# Designing a minibinder against Thiomonas cytochrome c

The target is cytochrome c from Thiomonas sp. X19.

Target sequence: MFSFSPFEIMKNVLRSIVVASLLASAGAAHAEFAKPAQAVHYRKSVFYVMGHHTAILGAMLEGRIPFNAQRALSEAQIIEFMSHLPWRAFGPGTDVRGTDAKSSIWHERQRFQVDAQDLEQLTPKLTAAAQTGQLNPMRVVFGQTVKTCKSCHDSFRN

Starting binder sequence: MKMTKEEKVLERLENAVKKFKKKKPSEKDLKKLIKLIKETRKVLKEDEMDDDDDEDPYEKWVL

Predicted structure:
Amino acid sequence: MFSFSPFEIMKNVLRSIVVASLLASAGAAHAEFAKPAQAVHYRKSVFYVMGHHTAILGAMLEGRIPFNAQRALSEAQIIEFMSHLPWRAFGPGTDVRGTDAKSSIWHERQRFQVDAQDLEQLTPKLTAAAQTGQLNPMRVVFGQTVKTCKSCHDSFRN
Amino acid sequence: MKMTKEEKVLERLENAVKKFKKKKPSEKDLKKLIKLIKETRKVLKEDEMDDDDDEDPYEKWVL
Repeated sequence: MFSFSPFEIMKNVLRSIVVASLLASAGAAHAEFAKPAQAVHYRKSVFYVMGHHTAILGAMLEGRIPFNAQRALSEAQIIEFMSHLPWRAFGPGTDVRGTDAKSSIWHERQRFQVDAQDLEQLTPKLTAAAQTGQLNPMRVVFGQTVKTCKSCHDSFRN
Repeated sequence: MKMTKEEKVLERLENAVKKFKKKKPSEKDLKKLIKLIKETRKVLKEDEMDDDDDEDPYEKWVL
């Protein structure tokens, strides 16, 4: 399992403005993002790519493209994996030019982290629903997942 | 028949996800993954622009 344990990674990397190595190549403990702009580019990239796969899955579940159970499972697995990746890039000092994120992320850290945890808890359920190969379980969990995405965006995206 | 740039990069991403679900990634693996994610976005945005997209199809999913 790819473990981006938010507690361990965030704590260890916050000393240096967060780049886990995760934290640099073997044996070096320095920030995963040498400059704040790199953190912005990384998290925007993660969200863009995750959004692409979410859109594909949504299109299948809403009947806009043909449903394929194996493909839906693959999409859910990609979404689940990526749902752990962006949070490390919101460290101190990364509220800089080029971000679409509201500064409230850095002032309301606990609320932001709850939204991140909610997504991280939902995406394994999305994968489990996709493993059934059945549209209705997937539609239910997908709807919950999208509501979590929207909640975070309403609170924290410009 | 031929895979597009987009299809190739998405296949690489899918393969990376499958690999790292089976085995925890090293620090070097994570750096490579970060680079792949950035490359994937670049390809996806580039392909989108080449198609004269009137609106961003992923807007509701991007933070």

All structures and binding outcomes here are computational predictions, and none has been measured.

## The binder's two helices and tail

Step 1 is E6D/E27R/I34K. On helix 2 of the binder, I34 rests against target E32 and Y42, while E6 and E27 only graze target H52 and S25, respectively. The result is a predicted loss, with no reliable binding pose. Putting a charge in place of the nonpolar I34 may be responsible, but the three substitutions cannot be separated.

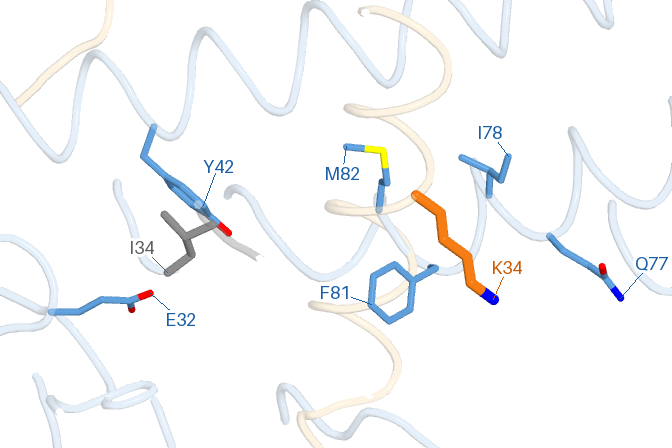
I34K overlaid on the parent pose near target E32 and Y42, with the old side chain gray, the new one orange and target residues blue. These views use one predicted model apiece and draw its polar contacts as dashes; the text goes by what most predictions agree on, which may be fewer bonds.

Step 2 tries L13M/P25S. L13, on helix 1, brushes target V49, H53, I78 and M82, and the loop residue P25 has no lasting contact. This gives a predicted loss and an uncertain pose. Such faint contacts do not explain it, though removing proline could loosen the loop.

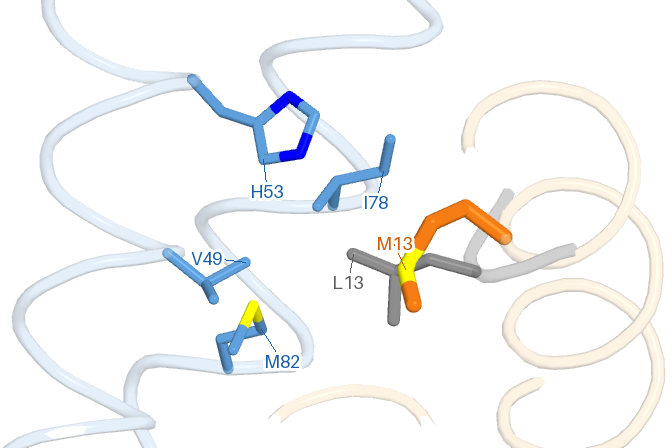
L13M overlaid on the parent pose near target V49, H53, I78 and M82.

Step 3 alters helix 2 with L36I/I37F/R41E. L36 makes no regular target contact, I37 sits against target S45, V46 and M82, and R41 lies along target K44, S45 and Y48. A predicted loss follows, and the binder cannot be placed reliably. Glutamate should complement the target's K44, so any such benefit seems outweighed, perhaps by crowding from F37.

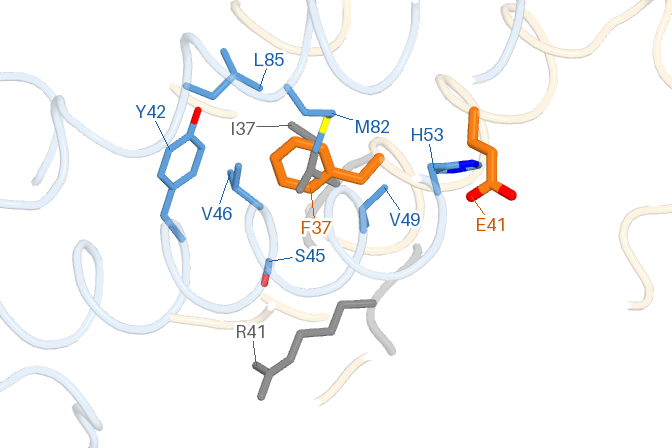
I37F and R41E with target S45, V46, V49 and M82.

Step 4 is K28Y, at a helix 2 position without persistent target contact. Predicted binding is essentially unchanged, and the starting design remains the parent sequence. Tyrosine finds no partner either, although binder L63 loses a backbone hydrogen bond to target H153.

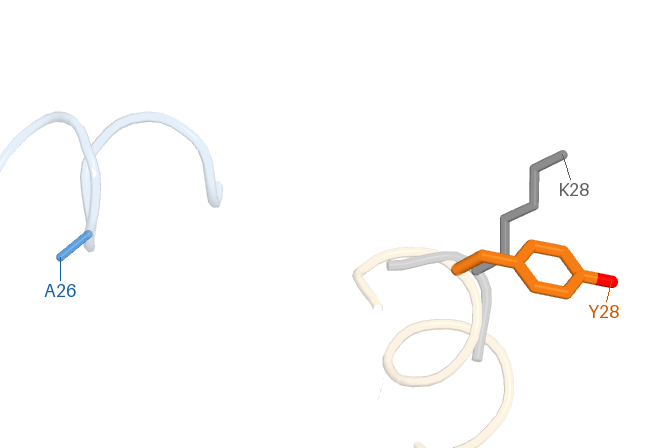
K28Y near target A26.

In step 5, F20Y/I37A changes the binder ring that meets target F81 and the isoleucine against target S45, V46 and M82. The pair brings a predicted loss, with no dependable pose. Alanine may leave a hollow at the interface, though the added hydroxyl at position 20 could also contribute.

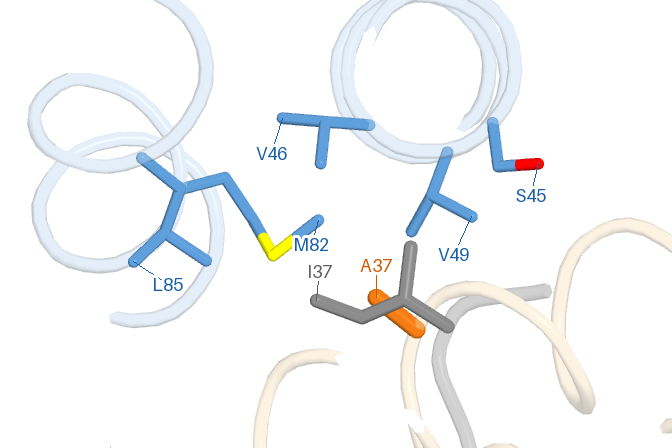
I37A with target S45, V46 and M82.

Step 6 combines P25Y/R41F/L63I. P25 is clear of the target, R41 lies along target K44, S45 and Y48, and the terminal L63 touches target F47, C152 and H153, with a backbone hydrogen bond to the last. The outcome is a predicted loss. No trustworthy pose emerges, leaving the cause unassigned.

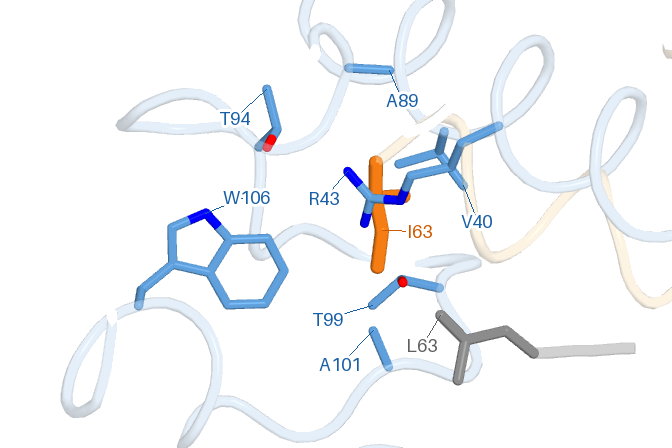
L63I overlaid on the parent pose near target R43, T99 and A101.

Step 7 is R41Y/W61F. R41 holds its positive charge close to target K44, and W61, in the tail, spreads over target G51, T54, A55, F142 and V146. This yields a predicted gain and becomes the parent sequence. Y41 now meets target H41, S45 and Y48, while F61 keeps only G51 and A55, and binder Y58 and V62 shed some contacts. Relief of charge repulsion is a plausible reason, but the smaller ring at 61 may share the credit.

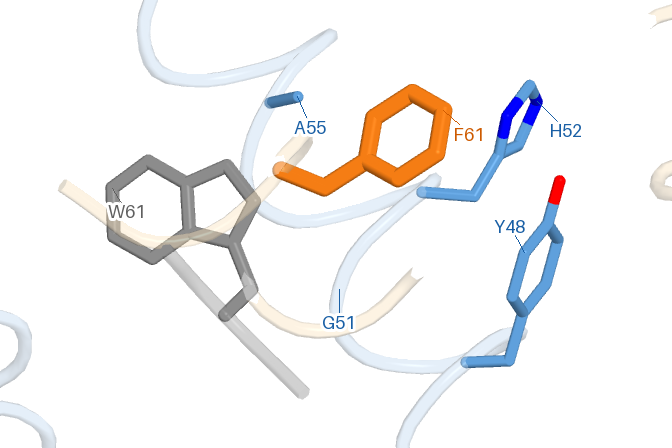
W61F with target Y48, G51, H52 and A55, the old binder overlaid on the new pose.

## Helix 1 and the tail

Step 8 makes one substitution, K21R. The lysine leans on target Q77 and forms a salt bridge with target E80. The predicted gain is large, and R21 is carried forward. Arginine keeps the same partners while the pose shifts. Its broad guanidinium group may hold them in a better geometry, though the contacts alone do not explain so large an effect.

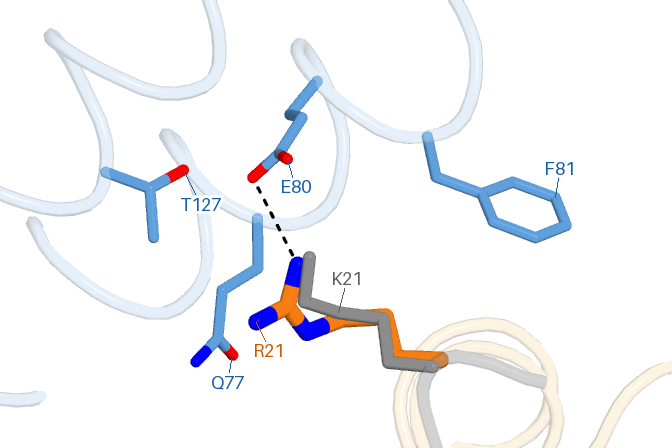
K21R with target Q77, E80, F81 and T127.

Step 9 tests L13A/Y41F/L63N. L13 skims target V49, H53 and M82, Y41 meets target H41, S45 and Y48, and L63 now touches target F47 and R157. A large predicted loss results, with no convincing pose. Less nonpolar bulk at 13 and 63 could account for it, so this does not prove that the hydroxyl of Y41 matters.

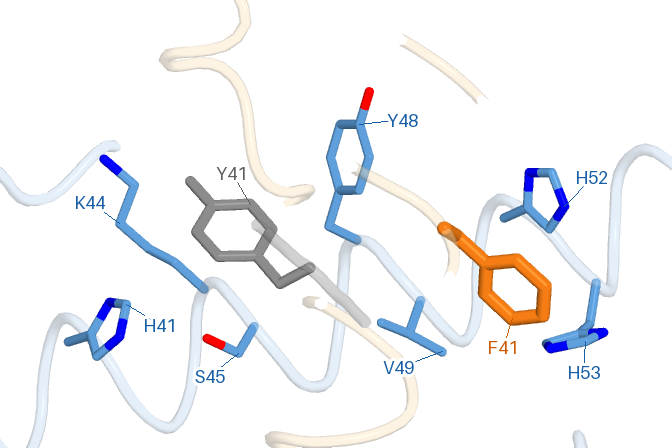
Y41F overlaid on the parent pose near target H41, K44, S45 and Y48.

Step 10 introduces aromatic rings through L13Y/E14F/L63Y. L13 and L63 have the contacts just described. E14 forms a salt bridge with target R71, hydrogen-bonds to S74 and rests on I78. The design suffers a large predicted loss, and its placement becomes uncertain. Phenylalanine can make neither polar interaction, which may be part of the cost.

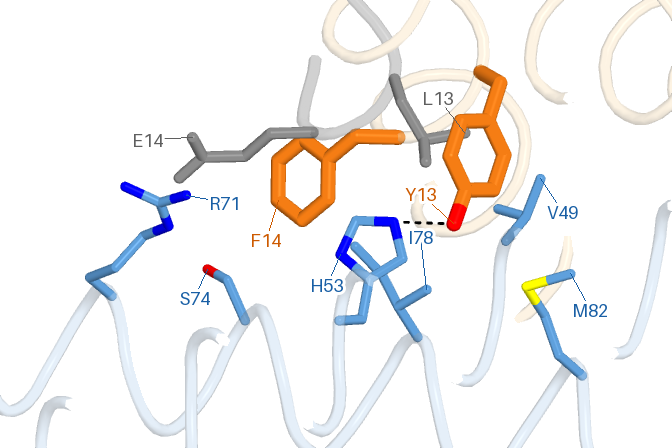
L13Y and E14F with target H53, R71, S74 and I78.

Step 11, R21K/F61W, restores two starting residues. R21 engages target Q77 and E80, and F61 in this parent lies against target C149, K150 and H153. The predicted loss is large. In a shifted pose, K21 lacks the salt bridge and only grazes Q77, while W61 just reaches target V146. This agrees with the preference for arginine isolated in step 8, although tryptophan may add to the loss.

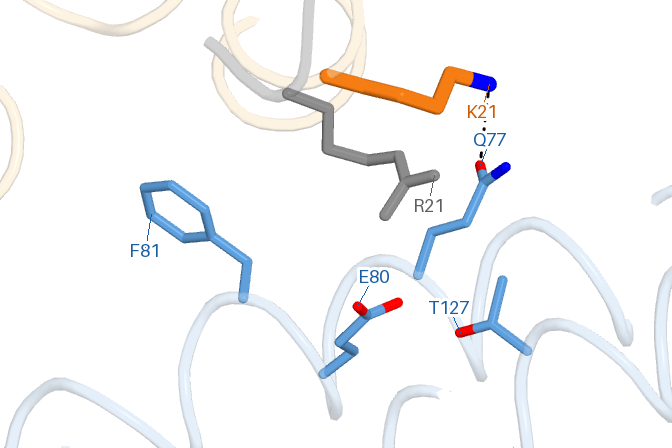
R21K with target Q77, E80, F81 and T127.

Step 12 is V17A/R21Y/V62A. V17 nestles against target I78 and F81, R21 pairs with target E80 beside Q77, and V62 touches target F47. Together they cause a large predicted loss and leave the pose unresolved. The likely costs are the missing charge at 21 and the reduced nonpolar surface of the alanines.

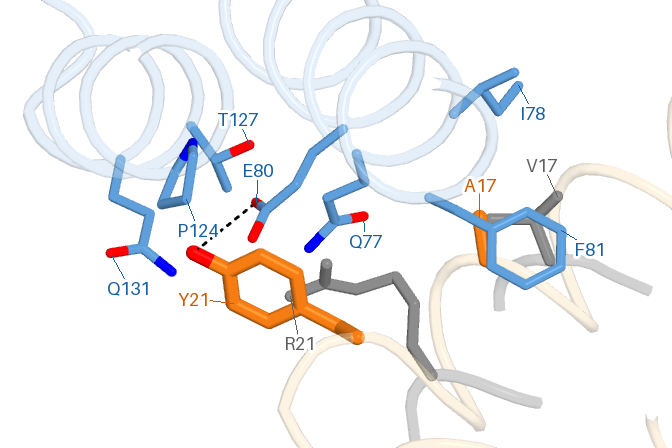
R21Y and V17A with target Q77, I78, E80 and F81.

## Helix 2 and the rim of the interface

Step 13 brings F20H/L30Q/E48I. F20 contacts target F81, L30 brushes target R88, and E48 hydrogen-bonds to target Y48. A predicted gain makes this the new parent sequence. H20 still meets F81, Q30 lightly touches target E32 and R88, and I48 grazes Y48. As the pose shifts, binder D56 gains a hydrogen bond to that tyrosine, and both D56 and binder Y58 settle against it. This rearrangement may explain the gain, but no substitution is isolated.

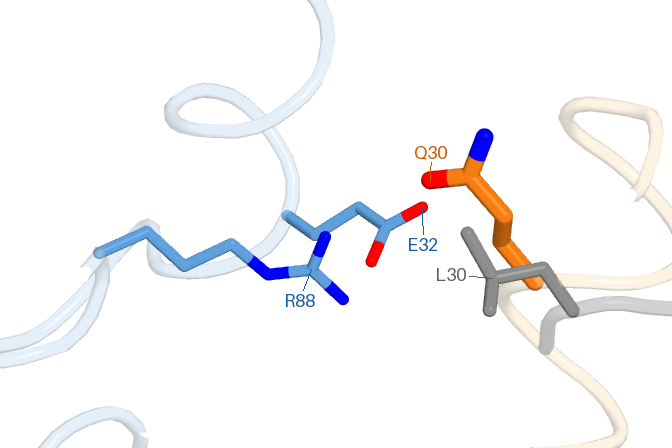
L30Q with target E32 and R88.

Step 14 tries I34K/I37A/F61W. I34 lies against target Y42, I37 against target S45, V46 and M82, and F61 now against target G51. There is a large predicted loss, without a credible pose. Each substitution has appeared in an earlier losing combination, suggesting that the helix 2 isoleucines matter, though none has been tested alone.

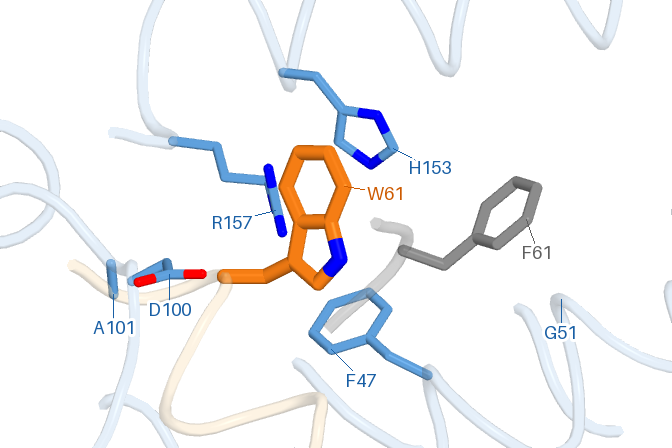
F61W overlaid on the parent pose near target F47, G51, H153 and R157.

Step 15 is L13F/Y41R/K60M. L13 skims target V49, H53, I78 and M82, Y41 meets target H41, S45 and Y48, and the backbone of K60 hydrogen-bonds to target R157. The outcome is a predicted loss. F13 sits more firmly against V49, I78 and M82, and M60 keeps the backbone bond. Binder R21 adds contact with target F81, and L63 trades its bond to target R43 for bonds to D100 and A101. However, R41 again approaches target K44, and that repulsion may outweigh the added contacts.

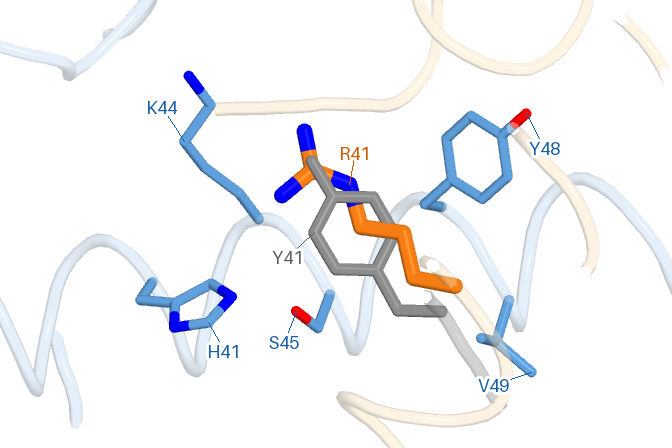
Y41R with target H41, K44, S45 and Y48.

Step 16 applies E6K/K38I/D52G. E6 grazes target H52, K38 lies against target H41 and Y42, and the loop residue D52 has no stable contact. The set produces a predicted gain and is carried forward. K6 and G52 remain peripheral, and I38 keeps only H41. The contacts offer little explanation, though isoleucine may suit that ring better than lysine, or glycine may ease the path of the tail.

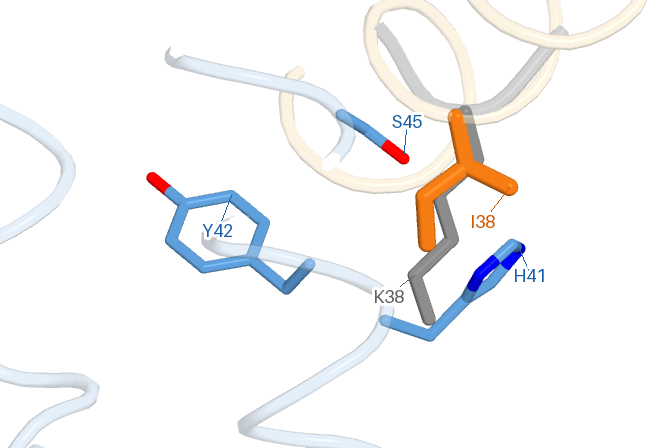
K38I with target H41, Y42 and S45.

Step 17 pairs Q30E/I37V. Q30 brushes target R88, and I37 fills its site by target S45, V46 and M82. Predicted binding stays about level, so the parent sequence is retained. V37 preserves those contacts, suggesting that a slightly smaller branched side chain fits. E30 forms a salt bridge with R88 but also nears target E32, and attraction and repulsion may cancel.

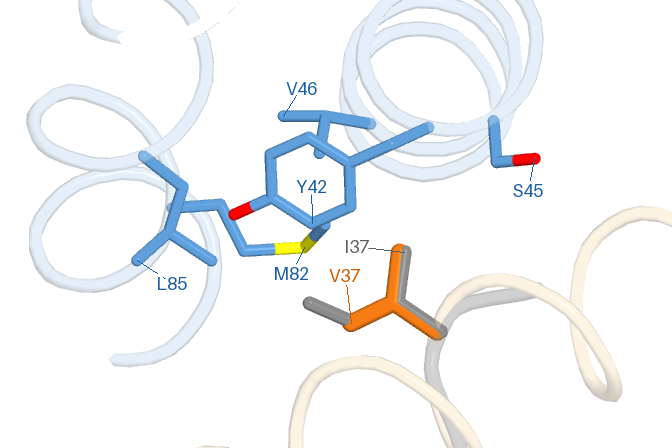
I37V with target S45, V46 and M82.

Step 18 is L10H/K45E. L10 lightly touches target H52 and H53, and K45 lies along target Y48. The result is a predicted loss. H10 only skims target H53, R71, E75 and I78, and E45 largely lets go of Y48. Binder V17 and L63 pick up contacts, but E14 leaves target I78, Y58 leaves A55, and L63 loses its bond to R43. Weaker packing around Y48 is one possible cause.

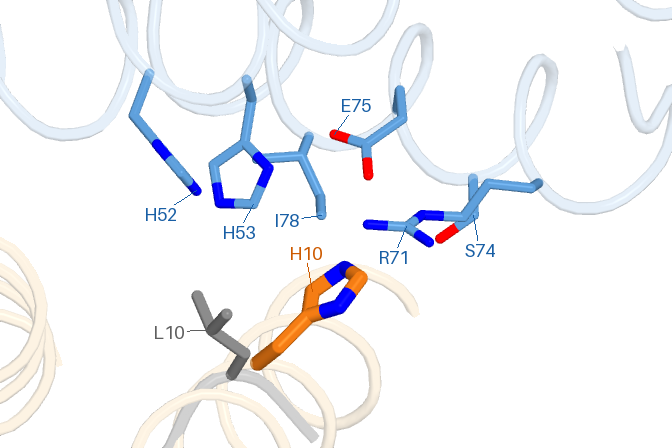
L10H with target H53, R71, E75 and I78.

## The interface as a whole

The best design comes from step 16 and carries E6K/F20H/K21R/L30Q/K38I/R41Y/E48I/D52G/W61F. It shows a large predicted gain over the start, with a confidently modelled interface.

Final binder sequence: MKMTKKEKVLERLENAVKKHRKKKPSEKDQKKLIKLIIETYKVLKEDIMDDGDDEDPYEKFVL

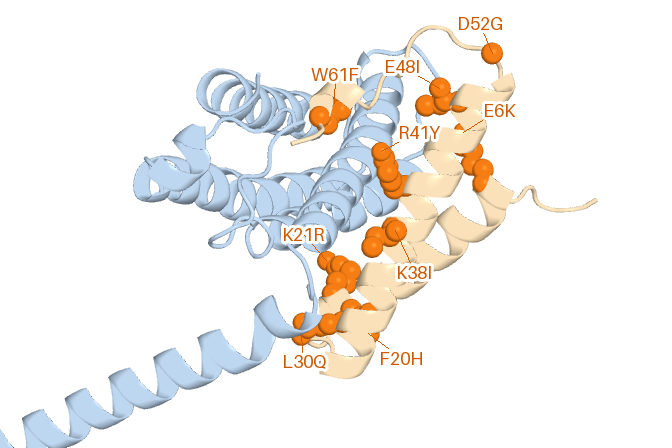
The final complex, with the target pale blue, the binder pale orange and side chains that differ from the start as orange spheres.

On helix 1, the predictions favor arginine at 21, the only gain traced to a single substitution. It lies against target Q77, although its salt bridge to E80 is not seen in the final model. Beside it, E14 hydrogen-bonds to target S74, V17 covers I78 and F81, and a ring at 20 joins binder L33 against F81.

On helix 2, they favor branched nonpolar residues: I34 against target Y42, isoleucine or valine at 37 against V46 and M82, and I38 against H41. Tyrosine suits position 41, while T40, L44 and K45 cover the target's Y48, V49 and H52.

In the tail, D56 and Y58 enclose target Y48, F61 meets G51, and L63 rests by F47 and F90, with backbone hydrogen bonds to target R43 and R157.

The predictions argue against positive charge near target K44, lysine at 34, alanine or phenylalanine at 37, and tryptophan at 61. These warnings come from combined substitutions, so they are less certain than the preference for R21.